# Nanobody design against a Bacillaceae Mov34/MPN/PAD-1 family protein

Target sequence: MSDKDIIIPQSIYSELIEKNRDLLPFEGCGILSGSNRYVKTAWYLDNELRSPNRFFVNKQIVEDTVMKIQEKQEDILAVYHTHPNTSAIPSSLDLKNHIDNEIDMVIISFKYKEPILKWYSIHGVKYAERLFLIDKL

Starting nanobody (VHH): QVQLQESGGGLVQPGGSLRLSCAASGSISSFVLTGWYRQAPGKQRELVAAILSSGKTFYADSVKGRFTISRDNAKNTVYLQMNSLKPEDTAVYYCTALSNEGLLFYWGQGTQVTVSS

## The site

In the starting model, the binder's CDR1 and CDR2 lay against a target helix carrying K59, V62, E63, M67 and Q70. CDR3 ran alongside the target's F55 to V57 loop and reached a nonpolar pocket, while the framework met target E102. All structures and binding effects here are computed estimates that would need checking by experiment.

Numbering is sequential along each chain, with no antibody scheme. Every substitution was in the binder, and each design was made from and compared with the parent, meaning the best design up to that point.

## The CDR3 tip and CDR2 position 53

N to F at position 100, with E to Y at position 101, made the binder's predicted binding far worse. In the parent, binder N100 hydrogen-bonded to the backbone of target V57, and binder E101 rested on target F56. The variant could not be placed reliably. Losing the asparagine's polar group may have mattered, but the two substitutions were not separated.

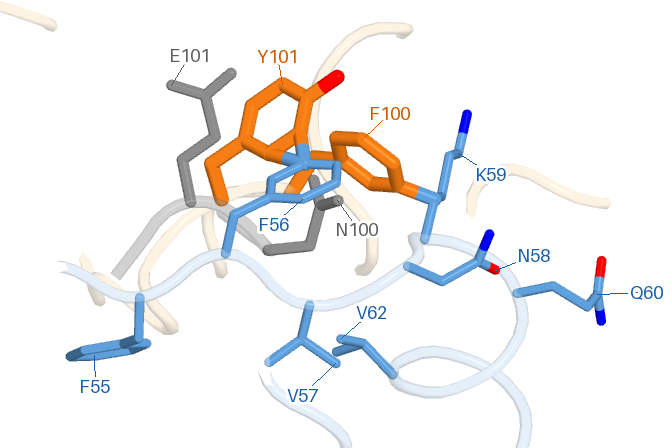
Substitutions at binder positions 100 (N to F) and 101 (E to Y) near target F56, V57 and K59, with old side chains gray, new ones orange and target residues blue. Here and below, any dashes link polar atoms that lie close in one sampled model; the text goes by what most predictions agree on, which may be fewer bonds.

With L to Y at position 103 and L to Q at position 104, the modelled complex weakened sharply. Binder L103 had filled the pocket formed by target G30, L45, V57, V62 and V79, whereas binder L104 only grazed target H98. No dependable binding geometry emerged. A large, polar-tipped ring plausibly fitted the pocket badly, though the glutamine may have contributed.

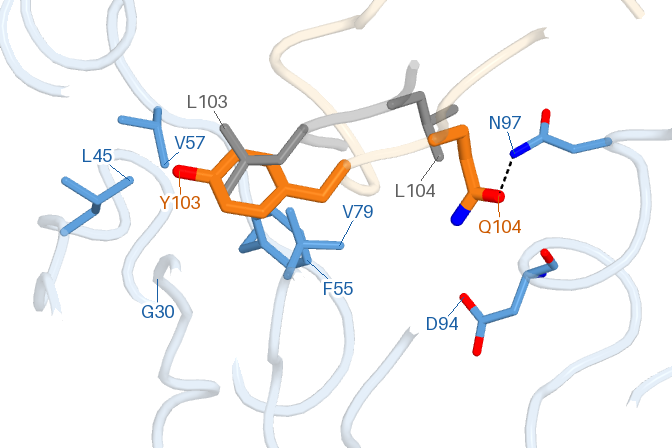
L to Y at position 103 and L to Q at position 104, with target L45, V57, V79 and N97.

S to D at position 53 left predicted binding about level with the parent. The serine had hydrogen-bonded to target E63. The aspartate made a backbone hydrogen bond to that residue and a salt bridge with target K59, but also brought its negative charge close to E63. Attraction and repulsion may have cancelled, and the serine was retained.

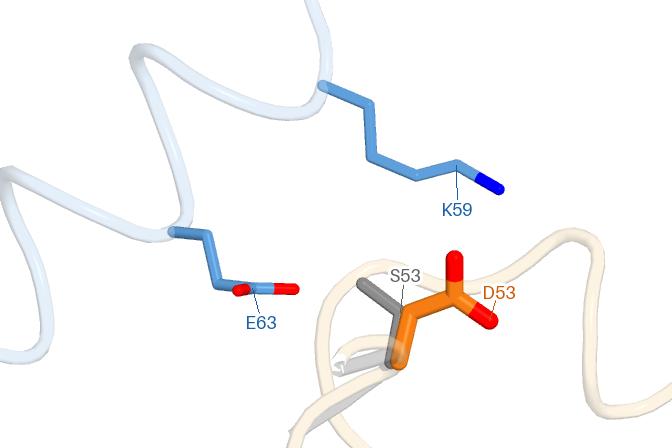
S to D at position 53, with target K59 and E63.

The design with S to H at position 53 and N to D at position 100 was, as modelled, a weaker binder. Its placement was too uncertain to show what became of the hydrogen bonds to target E63 and V57. Unlike asparagine, aspartate has no side-chain hydrogen bond donor, which offered one possible explanation, although the histidine could also have been responsible.

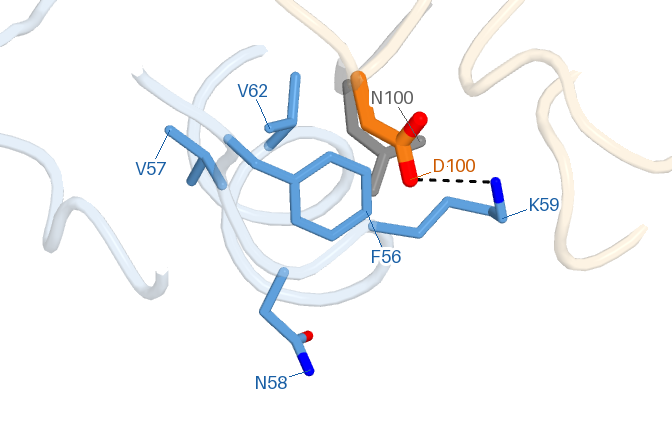
N to D at position 100, with target F56, V57 and K59.

For E to D at position 101, predicted affinity improved. The aspartate kept the glutamate's contact with target F56 and added a salt bridge with target R54, while binder W107 gained contact with target N101. The shorter side chain apparently presented the same charge at a better distance from the arginine. This design became the parent.

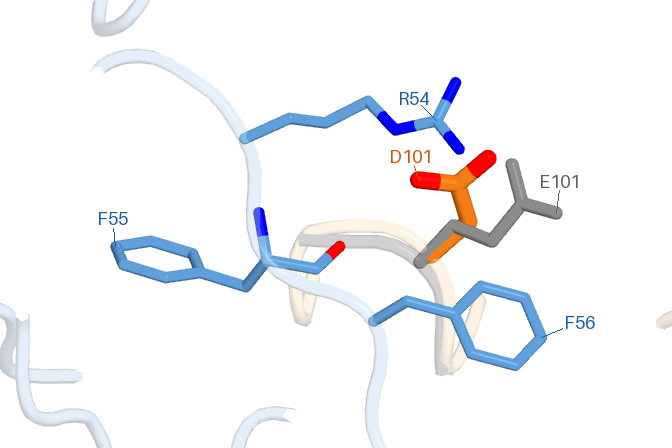
E to D at position 101, with target R54, F55 and F56.

## The helix face and the nonpolar pocket

K to R at position 56 together with F to N at position 58 was predicted to be detrimental. The arginine lay against target M67 as the lysine had. Binder F58 had covered target M67 and Q70, but the asparagine reached only Q70. Removing a ring from the methionine's nonpolar surface was the likelier cost, though it was not tested alone.

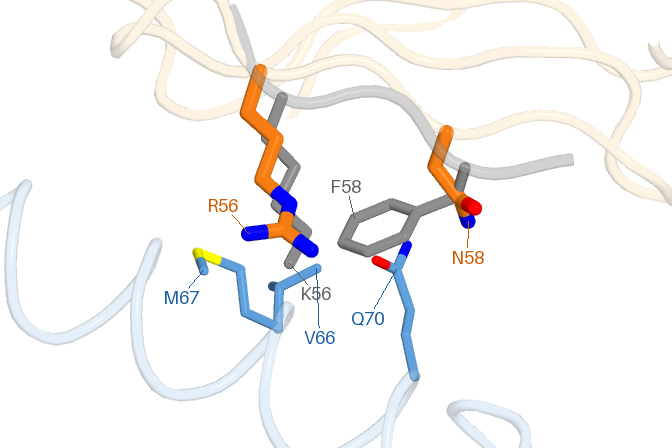
F to N at position 58 and K to R at position 56, with target V66, M67 and Q70.

L to T at both positions 33 and 52 made the nanobody bind worse in the prediction. Position 33 stayed in marginal contact with target V66. Binder T52 still met target E63 and M67 and added a hydrogen bond to E63. However, binder S54 lost its backbone bond to E63, and binder K56 and F58 came away from M67, suggesting that CDR2 sat less snugly.

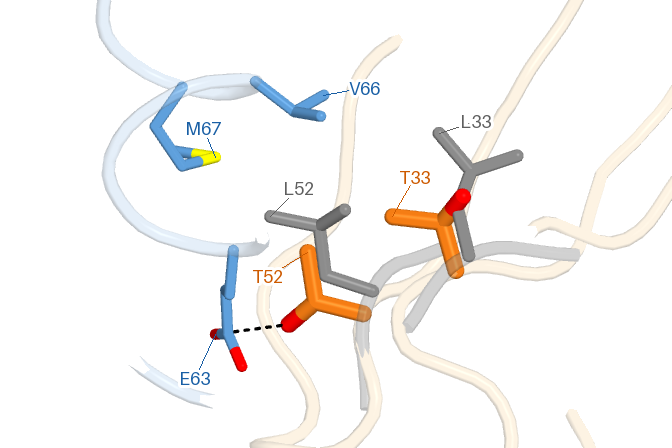
L to T at positions 52 and 33, with target E63, V66 and M67.

Owing to N to V at position 100, the computed interaction weakened greatly. The model gave no trustworthy arrangement of the pair. This single substitution showed that the asparagine mattered in its own right. Like the phenylalanine and aspartate tried earlier, valine lacks a side-chain donor, so the hydrogen bond to the backbone of target V57 was probably important.

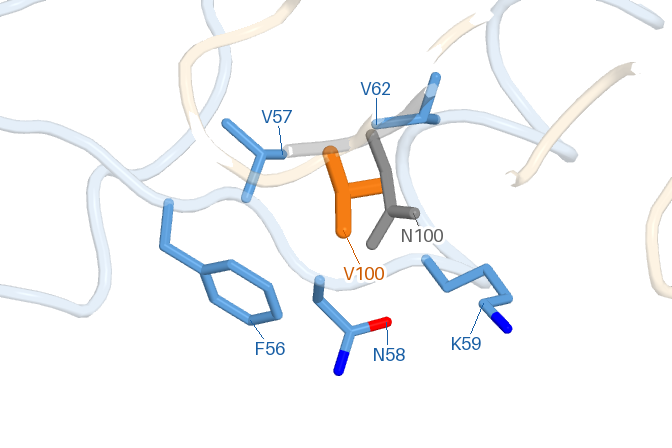
N to V at position 100, with target F56, V57 and K59.

K to R at position 56 with L to I at position 103 brought predicted binding down from the parent. The arginine again simply kept the contact with target M67. The isoleucine still touched target L45, V57 and V79, but exchanged C29, G30 and V62 for I31 and F55. This suggested that the pocket was sensitive to branching as well as size, although the arginine's share was unknown.

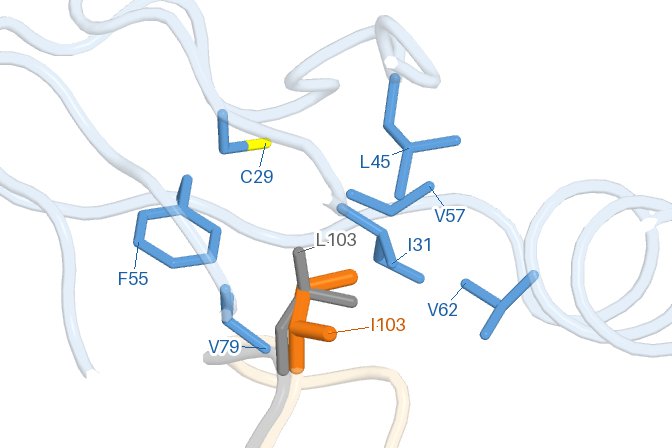
L to I at position 103, with target I31, L45, F55, V57 and V79.

The design with F to V at position 31 seemed no different as a binder when modelled. The phenylalanine had only brushed target K59. With valine, the backbone hydrogen-bonded to that lysine, and binder L33 and L98 settled against target V66 and V62, respectively. These additions brought no clear benefit, and the parent was kept.

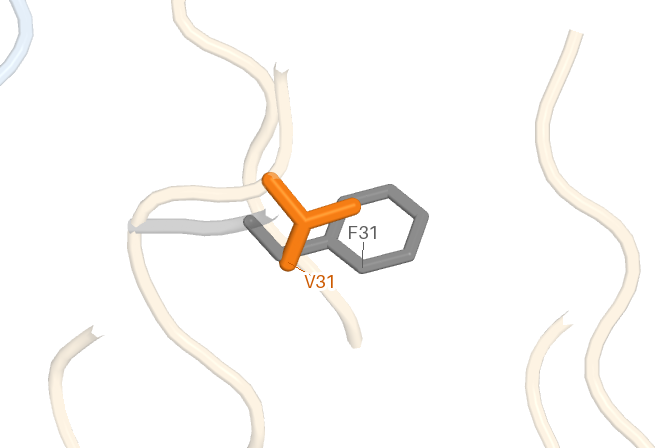
F to V at position 31, with no target residue near enough to be drawn.

For F to M at position 31 combined with S to F at position 54, expected affinity declined. The methionine remained peripheral to target K59. Binder S54 had hydrogen-bonded to target E63 through both backbone and side chain. The phenylalanine replaced those bonds with packing against target E63 and M67, and binder L52 lost contact with E63. Depriving the carboxylate of its donors was the more plausible cause.

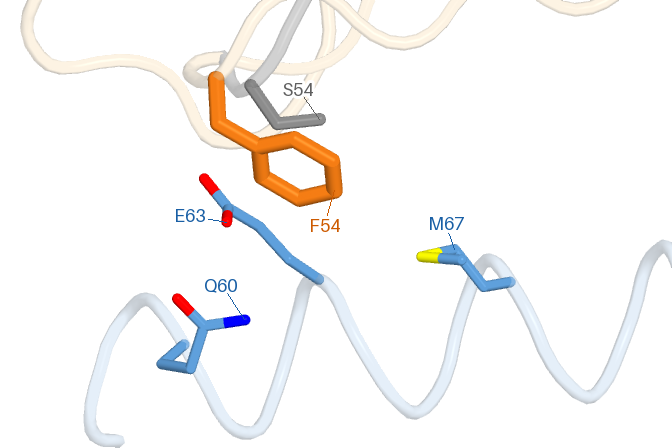
S to F at position 54, with target Q60, E63 and M67.

L to I at position 52 was computed to be detrimental. Both side chains touched target E63 and M67, but binder K56 lost its contact with M67. Isoleucine, like the threonine tried earlier, branches close to the backbone, which may have disturbed how CDR2 lay on the helix.

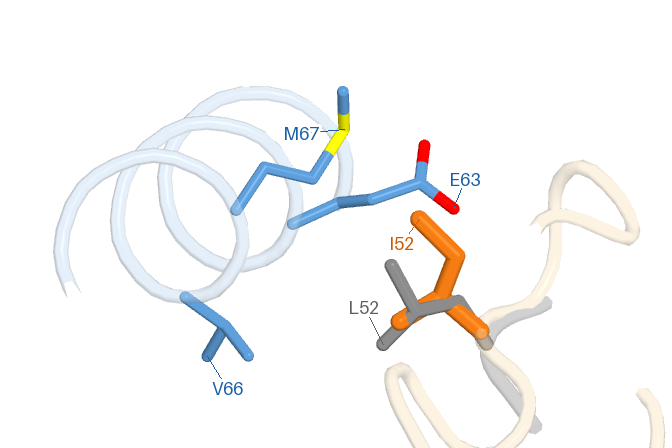
L to I at position 52, with target E63, V66 and M67.

L to W at position 103 made predicted binding much worse. The leucine had nestled among target residues including G30, L45, V57 and V79, whereas the tryptophan design found no convincing fit. Together with the tyrosine and isoleucine designs, this pointed to a pocket closely matched to leucine's size and shape.

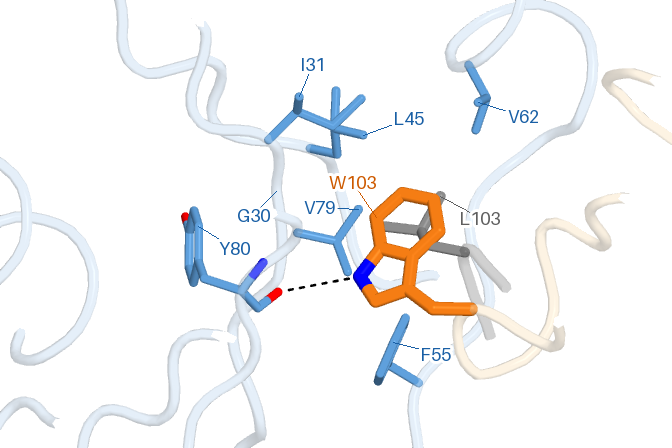
L to W at position 103, with target G30, L45, F55, V62 and V79.

## The flanks of CDR3 and the CDR1 and CDR2 surface

With F to Y at position 105, the modelled complex weakened. The ring still lay against target I76 and I103, and the backbone gained a hydrogen bond to target N101. These contacts did not explain the decline, though a hydroxyl may have been unwelcome near the isoleucines.

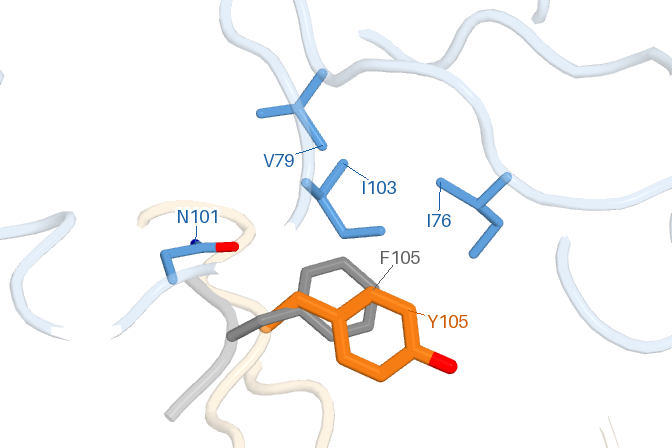
F to Y at position 105, with target I76, V79, N101 and I103.

F to Y at position 31 with L to F at position 52 raised predicted binding above the parent. Position 31 still only skimmed target K59, but binder F52 added target V66 to its contacts with E63 and M67. Binder L47 and L98 gained contact with target Q70 and V62, respectively, and the backbone bond to K59 moved from binder S29 to S30. Binder S53 lost its bond to E63, and binder K56 left M67.

Broader nonpolar coverage of the helix was a reasonable explanation, though neither substitution was isolated. Both were carried forward in the new parent.

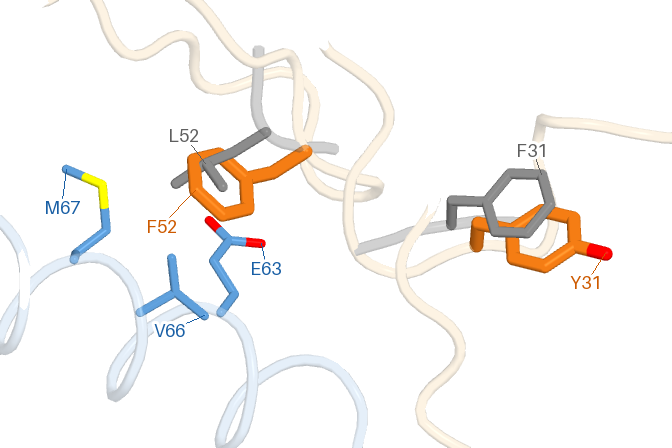
L to F at position 52 and F to Y at position 31, with target E63, V66 and M67.

The design with Y to D at position 31 and Y to T at position 106 appeared a far weaker binder in the model. The tyrosines had lightly touched target K59 and N97, respectively. The aspartate made no stable contact, and the threonine just reached target I99. The whole binder shifted: its L33 and S53 gained helix contacts, but its S30 lost target K59 and its V32 lost K59 and V62. One or both tyrosines may have supported the binder's loops.

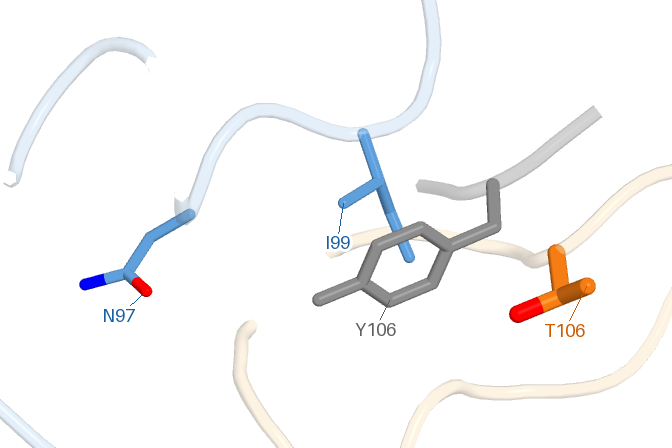
Y to T at position 106, with target N97 and I99.

For S to T at position 29, predicted affinity held roughly steady. The serine had been at the fringe of target K59, and the threonine made a backbone hydrogen bond to it. Binder L104 gained contact with target H98 while binder L98 lost target V62, apparently an even trade. The parent stayed unchanged.

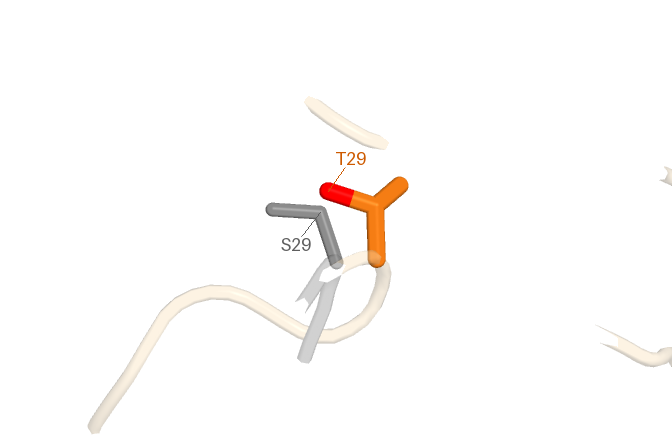
S to T at position 29, with no target residue within drawing distance.

K to R at position 56 with L to I at position 104 was predicted to be beneficial. The lysine had scarcely reached target E63, whereas the arginine formed salt bridges with target E63 and D64. Binder F58 regained target M67, and the isoleucine met target N97 as the leucine had. The salt bridges were the likelier source of the gain, though the isoleucine was not tested alone. In the earlier designs, arginine had only rested on M67, so its value probably depended on its surroundings. Both substitutions were kept.

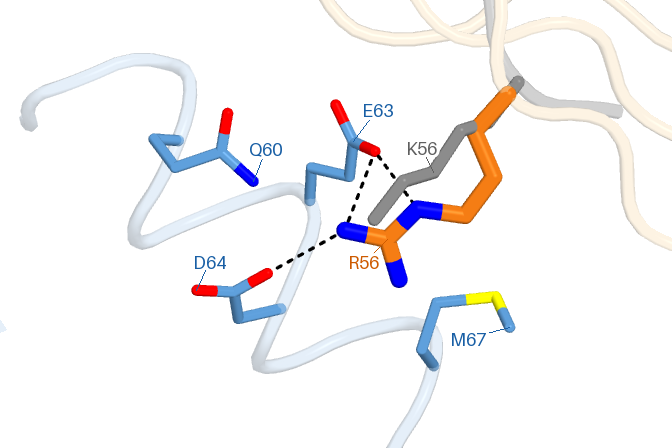
K to R at position 56, with target Q60, E63, D64 and M67.

## The assembled interface

That last design was the best overall, with a confidently modelled interface and far better predicted binding than the start. It carried Y31, F52, R56, D101 and I104.

Final nanobody: QVQLQESGGGLVQPGGSLRLSCAASGSISSYVLTGWYRQAPGKQRELVAAIFSSGRTFYADSVKGRFTISRDNAKNTVYLQMNSLKPEDTAVYYCTALSNDGLIFYWGQGTQVTVSS

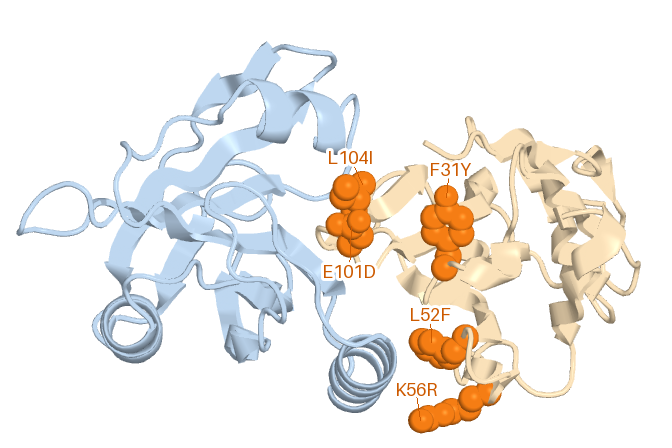
The final complex, with the target pale blue, the binder pale orange and side chains that differ from the start as orange spheres.

## What the target wants from a binder

In CDR3, the predictions favored asparagine at position 100 to bond with the backbone of target V57, and aspartate at 101 to pair with target R54. They favored leucine at 103 in the nonpolar pocket and phenylalanine at 105 against target I76 and I103. Binder G102 added a backbone bond to target F55, and framework R45 paired with target E102, but neither was varied.

On the target helix, the best model placed phenylalanines from binder positions 52 and 58 over the surface around V66 and M67. The helix's acidic residues were met by a small donor, binder S54, and a long cation, binder R56. Binder positions 29, 31 and 53 tolerated some change.

The predictions disfavored replacing binder N100, enlarging or rebranching L103, putting a β-branched residue at 52 or adding a hydroxyl at 105. Paired designs also cautioned against bulk at 54, losing the ring at 58, and removing the aromatics at 31 and 106 together. An extra hydrogen bond or salt bridge did not by itself guarantee better predicted binding.